The target was an ImmA/IrrE family metallo-endopeptidase.

Target sequence: MIIPSKFIPIIDKYTAEAPVNLGGLASELGLEVYQSTLEPKISGLIEPSNTAPSGFLIKLNRHDPIVRQRFTLAHEIAHFLLHRFDIGRGVVDDTLYRSNLSDRKEVEANKLAARLIMPMRKIREEMSQLEHLTEDQIVEHLAKKFKVSQEAMRIKIGL

Starting minibinder sequence: MIKLTKKQIKQLKRILDRAGRNDVPIGKDAGDVTKPKLSKKRKEKDKLILYFYKILEEQEKAL

Predicted structure:
């Protein structure tokens, strides 16, 4: 994954603490982020913007649980970082969905999103204080600390 | 019951998207993603938008 070098210091700043302040990260990247009423099957989108400093805006489905909205935000930030030159006009082909990206690019975005919202350096730091707990208790503690689902955290740490 | 074409469903979804664009910004000072405070008027508008999305989904399944 190739992230423009100018964004690395910003990413490092926001991924140093848990829970990761994804709204602050997006703002410092020049993205506008909105919580909107979207079609129920759509969790979020990224599209060109004439007003955002970065040239892009993100919409989150505000009817999703907050934990879901946080992951969706990380996912759309990942598309900005990796695929922003592929982001077409979201309504060009008769859909209100963002442009169709390849399955490979969706996998890349999910992998980066997981790294943004659940940075392994911070996870390992937290785990050093949890050695006396069961696996289920560790997952519950980390999911709460990082404000992610237990399922997402379980996948992230291999439990 | 009105029978809609695939093209009409797409057009109506665009109308609903524009109506749902009443965007609660996550501003620089807002920090993390939190539950937005919405006026009663906005909550009622959201219910109507979601209701019509449900109708359009049912019409689309019937094609």
């Amino acid at each position: 994954m190739i992230i423009p070098s100018k964004f690395i210091p910003i990413i490092d700043k926001y991924t140093a603490e848990a829970p990761v302040n994804l709204g602050g990260l997006a703002s410092e990247l020049g993205l506008e982020v909105y919580q909107s009423t979207l079609e129920p099957k759509i969790s979020g989108l990224i599209e060109p913007s004439n007003t955002a400093p970065s040239g892009f805006l993100i919409k989150l489905n505000r009817h999703d649980p907050i934990v879901r909205q946080r992951f969706t935000l990380a996912h759309e930030i990942a598309h900005f970082l990796l695929h922003r030159f592929d982001i077409g006009r979201g309504v060009v082909d008769d859909t209100l969905y963002r442009s169709n990206l390849s399955d490979r690019k969706e996998v890349e975005a999910n992998k980066l999103a997981a790294r943004l919202i659940m940075p392994m350096r911070k996870i390992r730091e937290e785990m050093s204080q949890l050695e006396h707990l069961t696996e289920d208790q560790i997952v519950e503690h980390l999911a709460k600390k990082f404000k992610v689902s237990q399922e997402a955290m379980r996948i992230k740490i291999g439990l | 019951m009105i029978k809609l074409t695939k093209k009409q469903i797409k057009q109506l979804k665009r109308i609903l998207d524009r109506a749902g664009r009443n965007d609660v910004p996550i501003g620089k000072d807002a920090g993390d993603v939190t539950k937005p405070k919405l006026s009663k008027k906005r909550k009622e508008k959201d219910k109507l938008i979601l209701y019509f999305y449900k109708i359009l989904e049912e019409q689309e399944k019937a094609l």

All structures and all gains, losses and ties in binding were computed, not measured.

Introduced into the binder, R42P lowered the predicted affinity. Arg42, in the second helix, had sat near the target's Arg62, and proline removed that pairing of like charges. Proline also disrupts helices, which may have outweighed any relief. The starting design remained the template, the best design so far and the basis for the next variant.

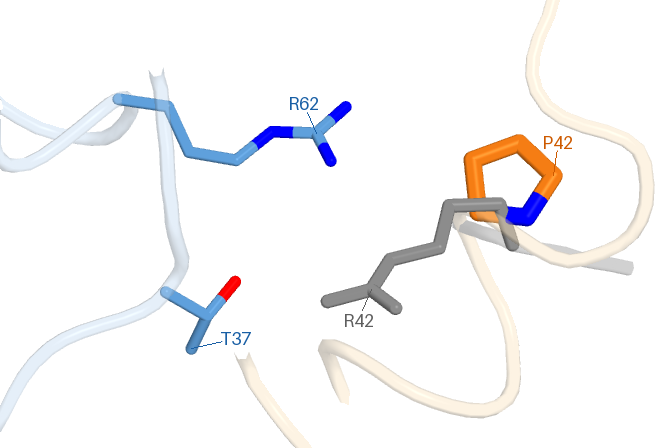
R42P near target Thr37 and Arg62, with the old side chain in gray, the new one in orange and target residues in blue. The close-ups each come from a single predicted structure, whose polar contacts are dashed; the text goes by what most predictions agree on, which may be fewer bonds.

The N22S/P36Q variant showed better predicted binding. In the binder's loop, Asn22 had lacked a stable partner, whereas Ser22 hydrogen-bonded to the backbone of target Gln35. Gln36 lay against Gln35 as proline had, and added hydrogen bonds to it and to target Arg62. These bonds plausibly made up for a lost backbone link between binder Val24 and Gln35. Both substitutions entered the template.

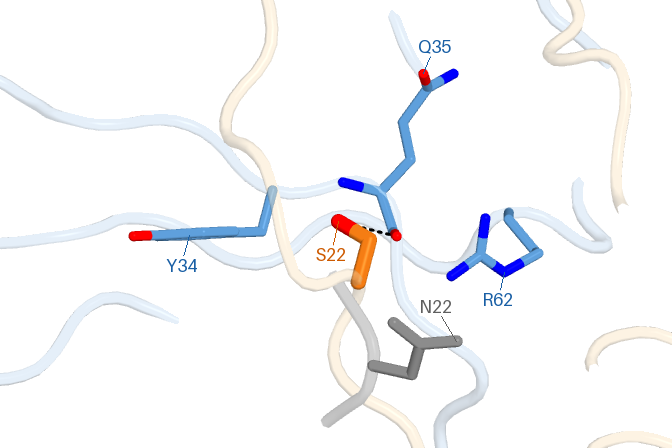
N22S with target Tyr34, Gln35 and Arg62.

In terms of modelled binding, K13L/A30G/R42N made the binder inferior to the template. Lys13, in the first helix, had formed a salt bridge with target Glu39 that leucine could not replace. That loss may have outweighed a new backbone hydrogen bond from Gly30 to target Asn21 and the removal of Arg42's charge near target Arg62.

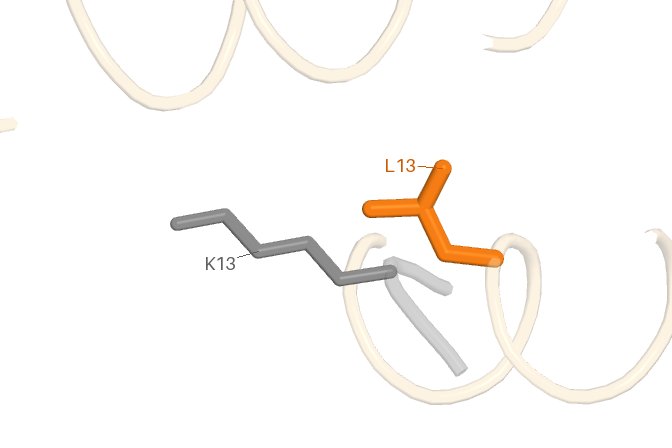
K13L, with the old binder laid onto the new pose and no target residue near enough to draw.

By the model's reckoning, V24L/V33A was a weaker binder than the template. Loop position 24 only grazed target Tyr34 with either side chain. The binder's Val33, however, had nestled against target Leu60, Gln69 and Arg70, and alanine, apparently too short, lost those contacts.

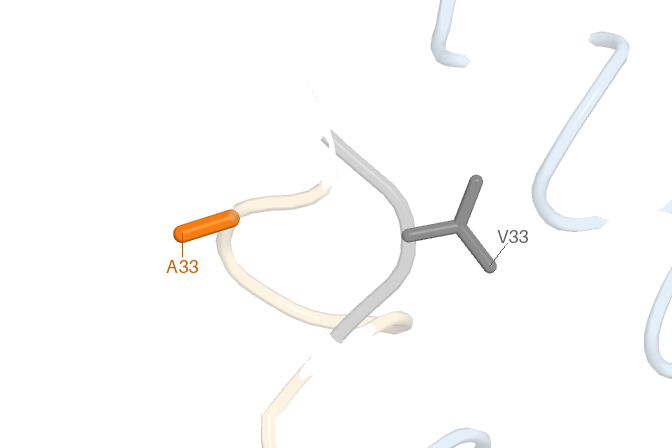
V33A, with the old binder laid onto the new pose and no target residue near enough to draw.

On its own, V33R also compromised the computed affinity. Arginine gave up valine's packing and merely brushed target Ile66, while binder Asp46 lost its salt bridge to target Arg62. A positive charge probably suited this partly hydrophobic patch poorly, especially beside target Arg70.

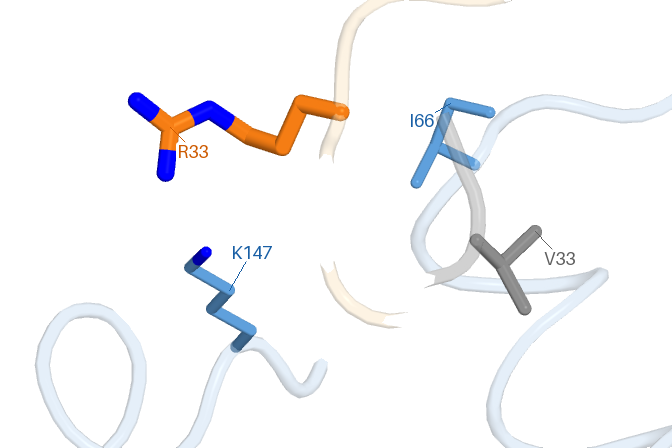
V33R with target Ile66 and Lys147, the old binder laid onto the new pose.

The D17V/V24S/I26F variant showed far poorer predicted binding. In the first helix, Val17 traded aspartate's salt bridge with target Lys59 for nonpolar contact with target Leu38 and Lys59. Ser24 stayed peripheral, and Phe26 kept isoleucine's contacts with target Val33 and Gln35. Lost polarity at 17 or extra bulk at 26 may have hurt, but the contacts did not explain so large a drop.

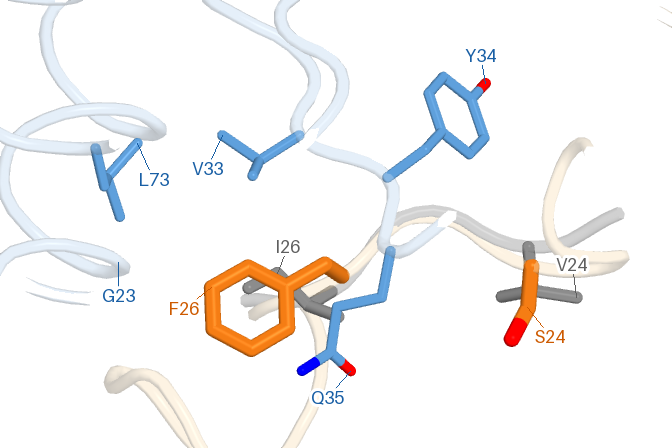
I26F and V24S with target Val33, Tyr34, Gln35 and Leu73.

R21I left the binder on par with the template in predicted binding. Both side chains rested against target Tyr34 and Lys59, suggesting that this loop position did not need its charge. The template kept arginine.

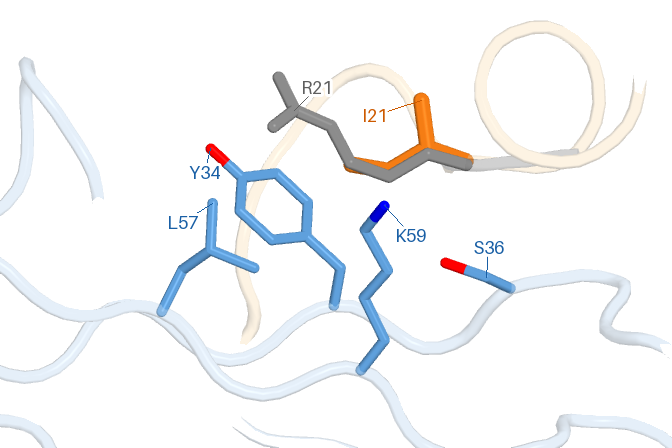
R21I with target Tyr34, Ser36, Leu57 and Lys59.

The model rated K10Y/D17N/V33L a stronger binder than the template. Leu33 kept valine's partners and also reached target Ile66 and Leu73, apparently filling the patch better. Asp17 had sat near the like-charged target Glu47, whereas neutral Asn17 hydrogen-bonded to both Glu47 and Lys59. Tyr10 settled against target Thr95, where lysine had hardly engaged the target. The credit could not be divided, and all three substitutions were carried forward.

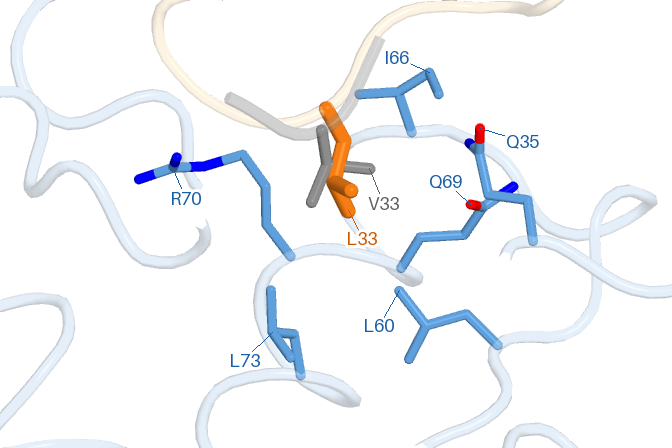
V33L with target Leu60, Ile66, Gln69, Arg70 and Leu73.

Introducing N17F/L33V reduced the predicted affinity. Phe17 lay against target Leu38, Leu45 and Lys59 but gave up asparagine's hydrogen bonds, and the return to valine at 33 lost target Leu73. Either change could have been responsible, since each undid contacts the template had just acquired.

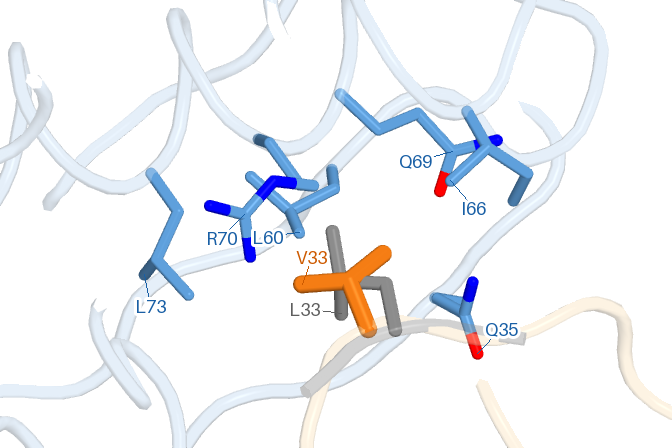
L33V with target Leu60, Ile66, Gln69, Arg70 and Leu73.

The R14K variant showed essentially unchanged binding in the model. Arg14, in the first helix, had only skimmed target Asp94, and lysine found no lasting partner, so there was probably little to lose. The substitution was not kept.

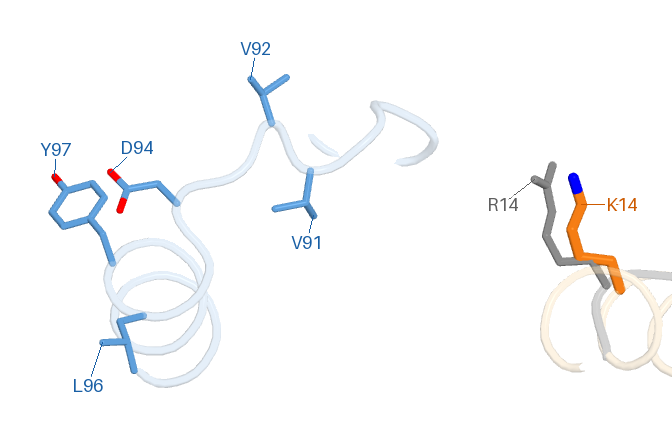
R14K with target Asp94, Leu96 and Tyr97.

For predicted binding, Y53F made the binder superior to the template. Tyr53, in the second helix, had leaned on target Leu38 and Glu39, and phenylalanine met Pro40 as well. Dropping the hydroxyl presumably let the ring sit more snugly on this target loop. Meanwhile, binder Asn17 shifted toward target Leu38 and the Glu39 backbone, and binder Arg18 met target Glu47. Phe53 joined the template.

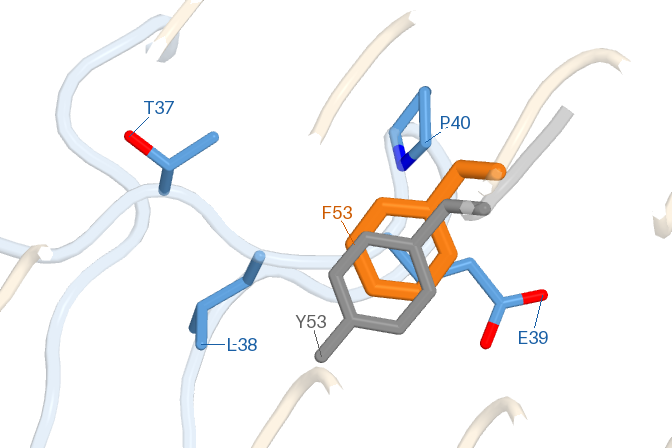
Y53F with target Thr37, Leu38, Glu39 and Pro40.

As modelled, K28D/A30F was a much weaker binder than the template. Both loop positions had been at the fringe of the interface. Asp28 now made backbone hydrogen bonds to target Asn21 and Gly24, and Phe30 covered target Gly23, but binder Asn17 and Arg18 lost contacts. Engaging this edge may have pulled the first helix out of place.

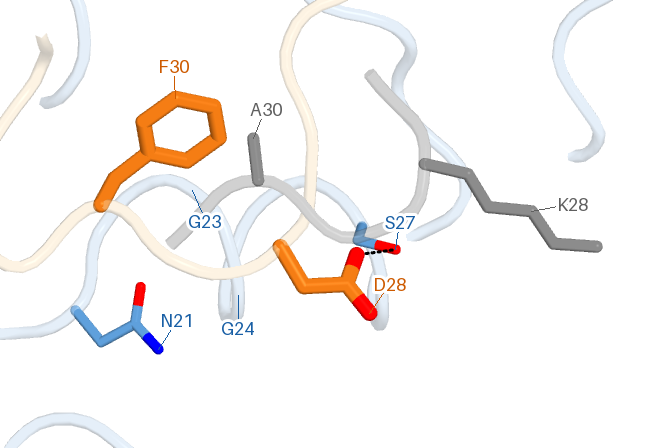
A30F and K28D with target Asn21, Gly23, Gly24 and Ser27, the old binder laid onto the new pose.

With K13V/S22E/I26L, the computed affinity fell sharply. Val13 lost the salt bridge to target Glu39, Glu22 lost serine's hydrogen bond to the target Thr37 backbone, and Leu26 held on to target Val33 but not Gln35. As with K13L, the result suggested a role for Lys13 without isolating it.

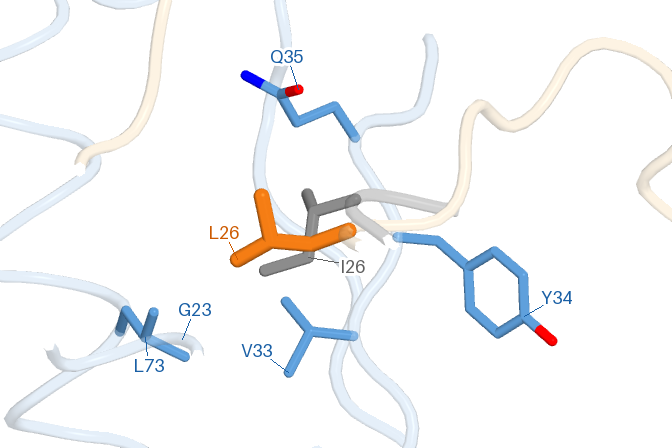
I26L with target Val33, Tyr34, Gln35 and Leu73.

The Y10E/Q36P variant showed much poorer predicted binding. Position 10 had no stable target contact in either the template or the variant. Pro36 touched target Gln35 and Arg62 but could not supply glutamine's hydrogen bond to Gln35, and binder Arg18 lost its salt bridge to target Glu47. These polar losses offered the likeliest explanation.

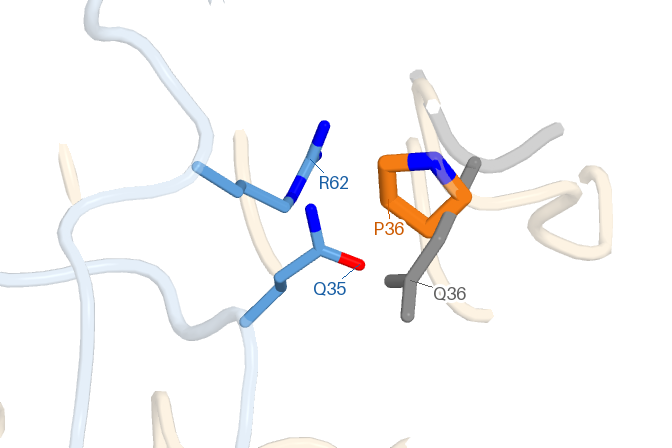
Q36P with target Gln35 and Arg62.

In expected binding, S22N/D23E/A30D left the binder far inferior to the template. Asn22 still bonded to target Thr37, though no longer to its backbone. Glu23 kept the salt bridge with target Lys59 but lost aspartate's hydrogen bond to target Ser36. Asp30 remained marginal, and binder Asp32 lost its salt bridge to target Arg70. The longer side chains at 22 and 23 may have fitted these close polar contacts badly.

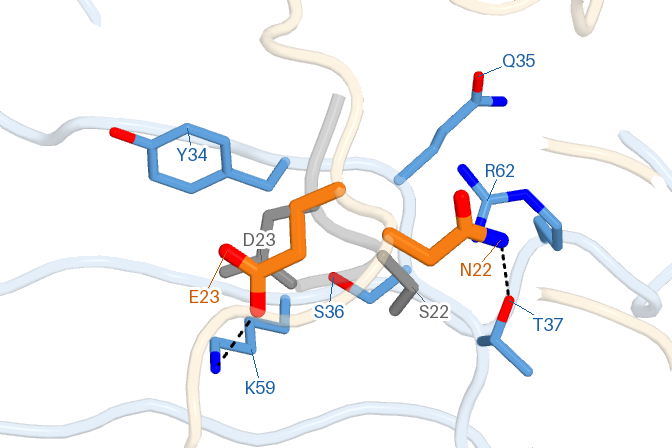
D23E and S22N with target Tyr34, Ser36, Thr37, Lys59 and Arg62.

The model judged G20A/L38E a far weaker binder than the template. Yet Ala20 gained contact with target Thr37, and Glu38 added a salt bridge to target Arg62, against which leucine had simply rested. Hydrogen bonds from binder Ser22 to Arg62 and from binder Asp46 to target His63 disappeared. The contacts did not account well for the size of the loss, though the loop may have needed glycine's flexibility.

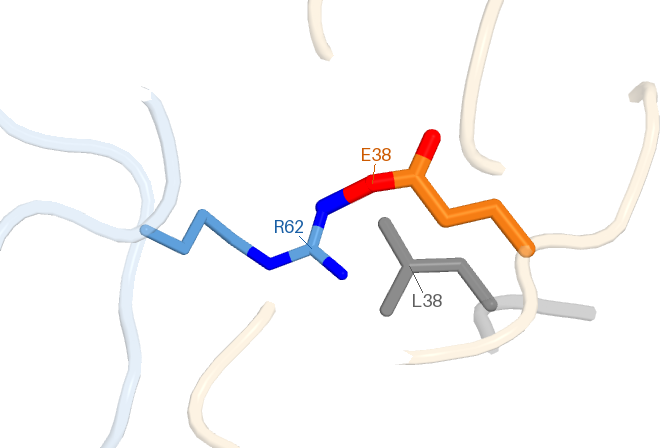
L38E with target Arg62.

Placed in the binder, Y10F/D23W greatly reduced the predicted affinity. Phe10 only brushed target Asp94. Trp23 retained contact with target Tyr34 but forfeited both the hydrogen bond to Ser36 and the salt bridge to Lys59, again suggesting that a short acidic side chain suited this site.

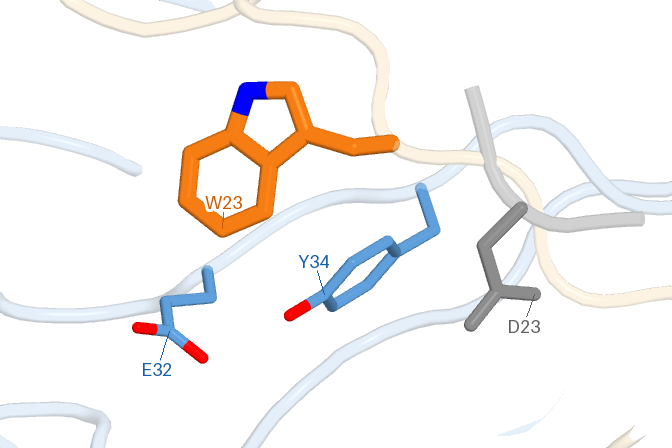
D23W with target Glu32 and Tyr34, the old binder laid onto the new pose.

The best design overall carried K10Y/D17N/N22S/V33L/P36Q/Y53F. It was predicted to bind far better than the starting design, with a confidently modelled interface.

Final sequence: MIKLTKKQIYQLKRILNRAGRSDVPIGKDAGDLTKQKLSKKRKEKDKLILYFFKILEEQEKAL

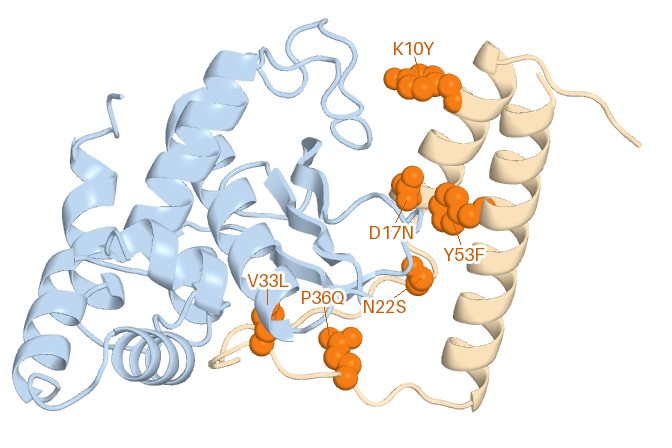
The final complex, with the target in pale blue, the binder in pale orange and side chains that differ from the start as orange spheres.

The predictions favored a binder whose loop ran along the target's Val33 to Ser36 strand, held by backbone hydrogen bonds from binder Val24 and Ile26. Around that pairing they favored well-fitted polar side chains: a small Ser22 for the target Thr37 backbone, a short acidic Asp23 for target Ser36 and Lys59, and Gln36 for target Gln35. Hydrophobic side chains did best at binder position 33, where leucine reached target Leu60 and Leu73, and at 53, where phenylalanine covered target Leu38 to Pro40. In the first helix, positive Lys13 and Arg18 faced target Glu39 and Glu47, with neutral, polar Asn17 alongside. In the second, Asp46, Ile49 and Leu50 held the target's Thr37 and His63 patch, though they were never varied.

Binder positions 14 and 21 tolerated the substitutions tried. The predictions disfavored proline at helical position 42 and arginine at 33. On the less direct evidence of combined substitutions, they also argued against shrinking residue 33, removing the charge at 13, making 17 hydrophobic, enlarging 22 or 23, and replacing Ile26 or Gln36. New contacts at the fringe were not favored when they came at the expense of established ones.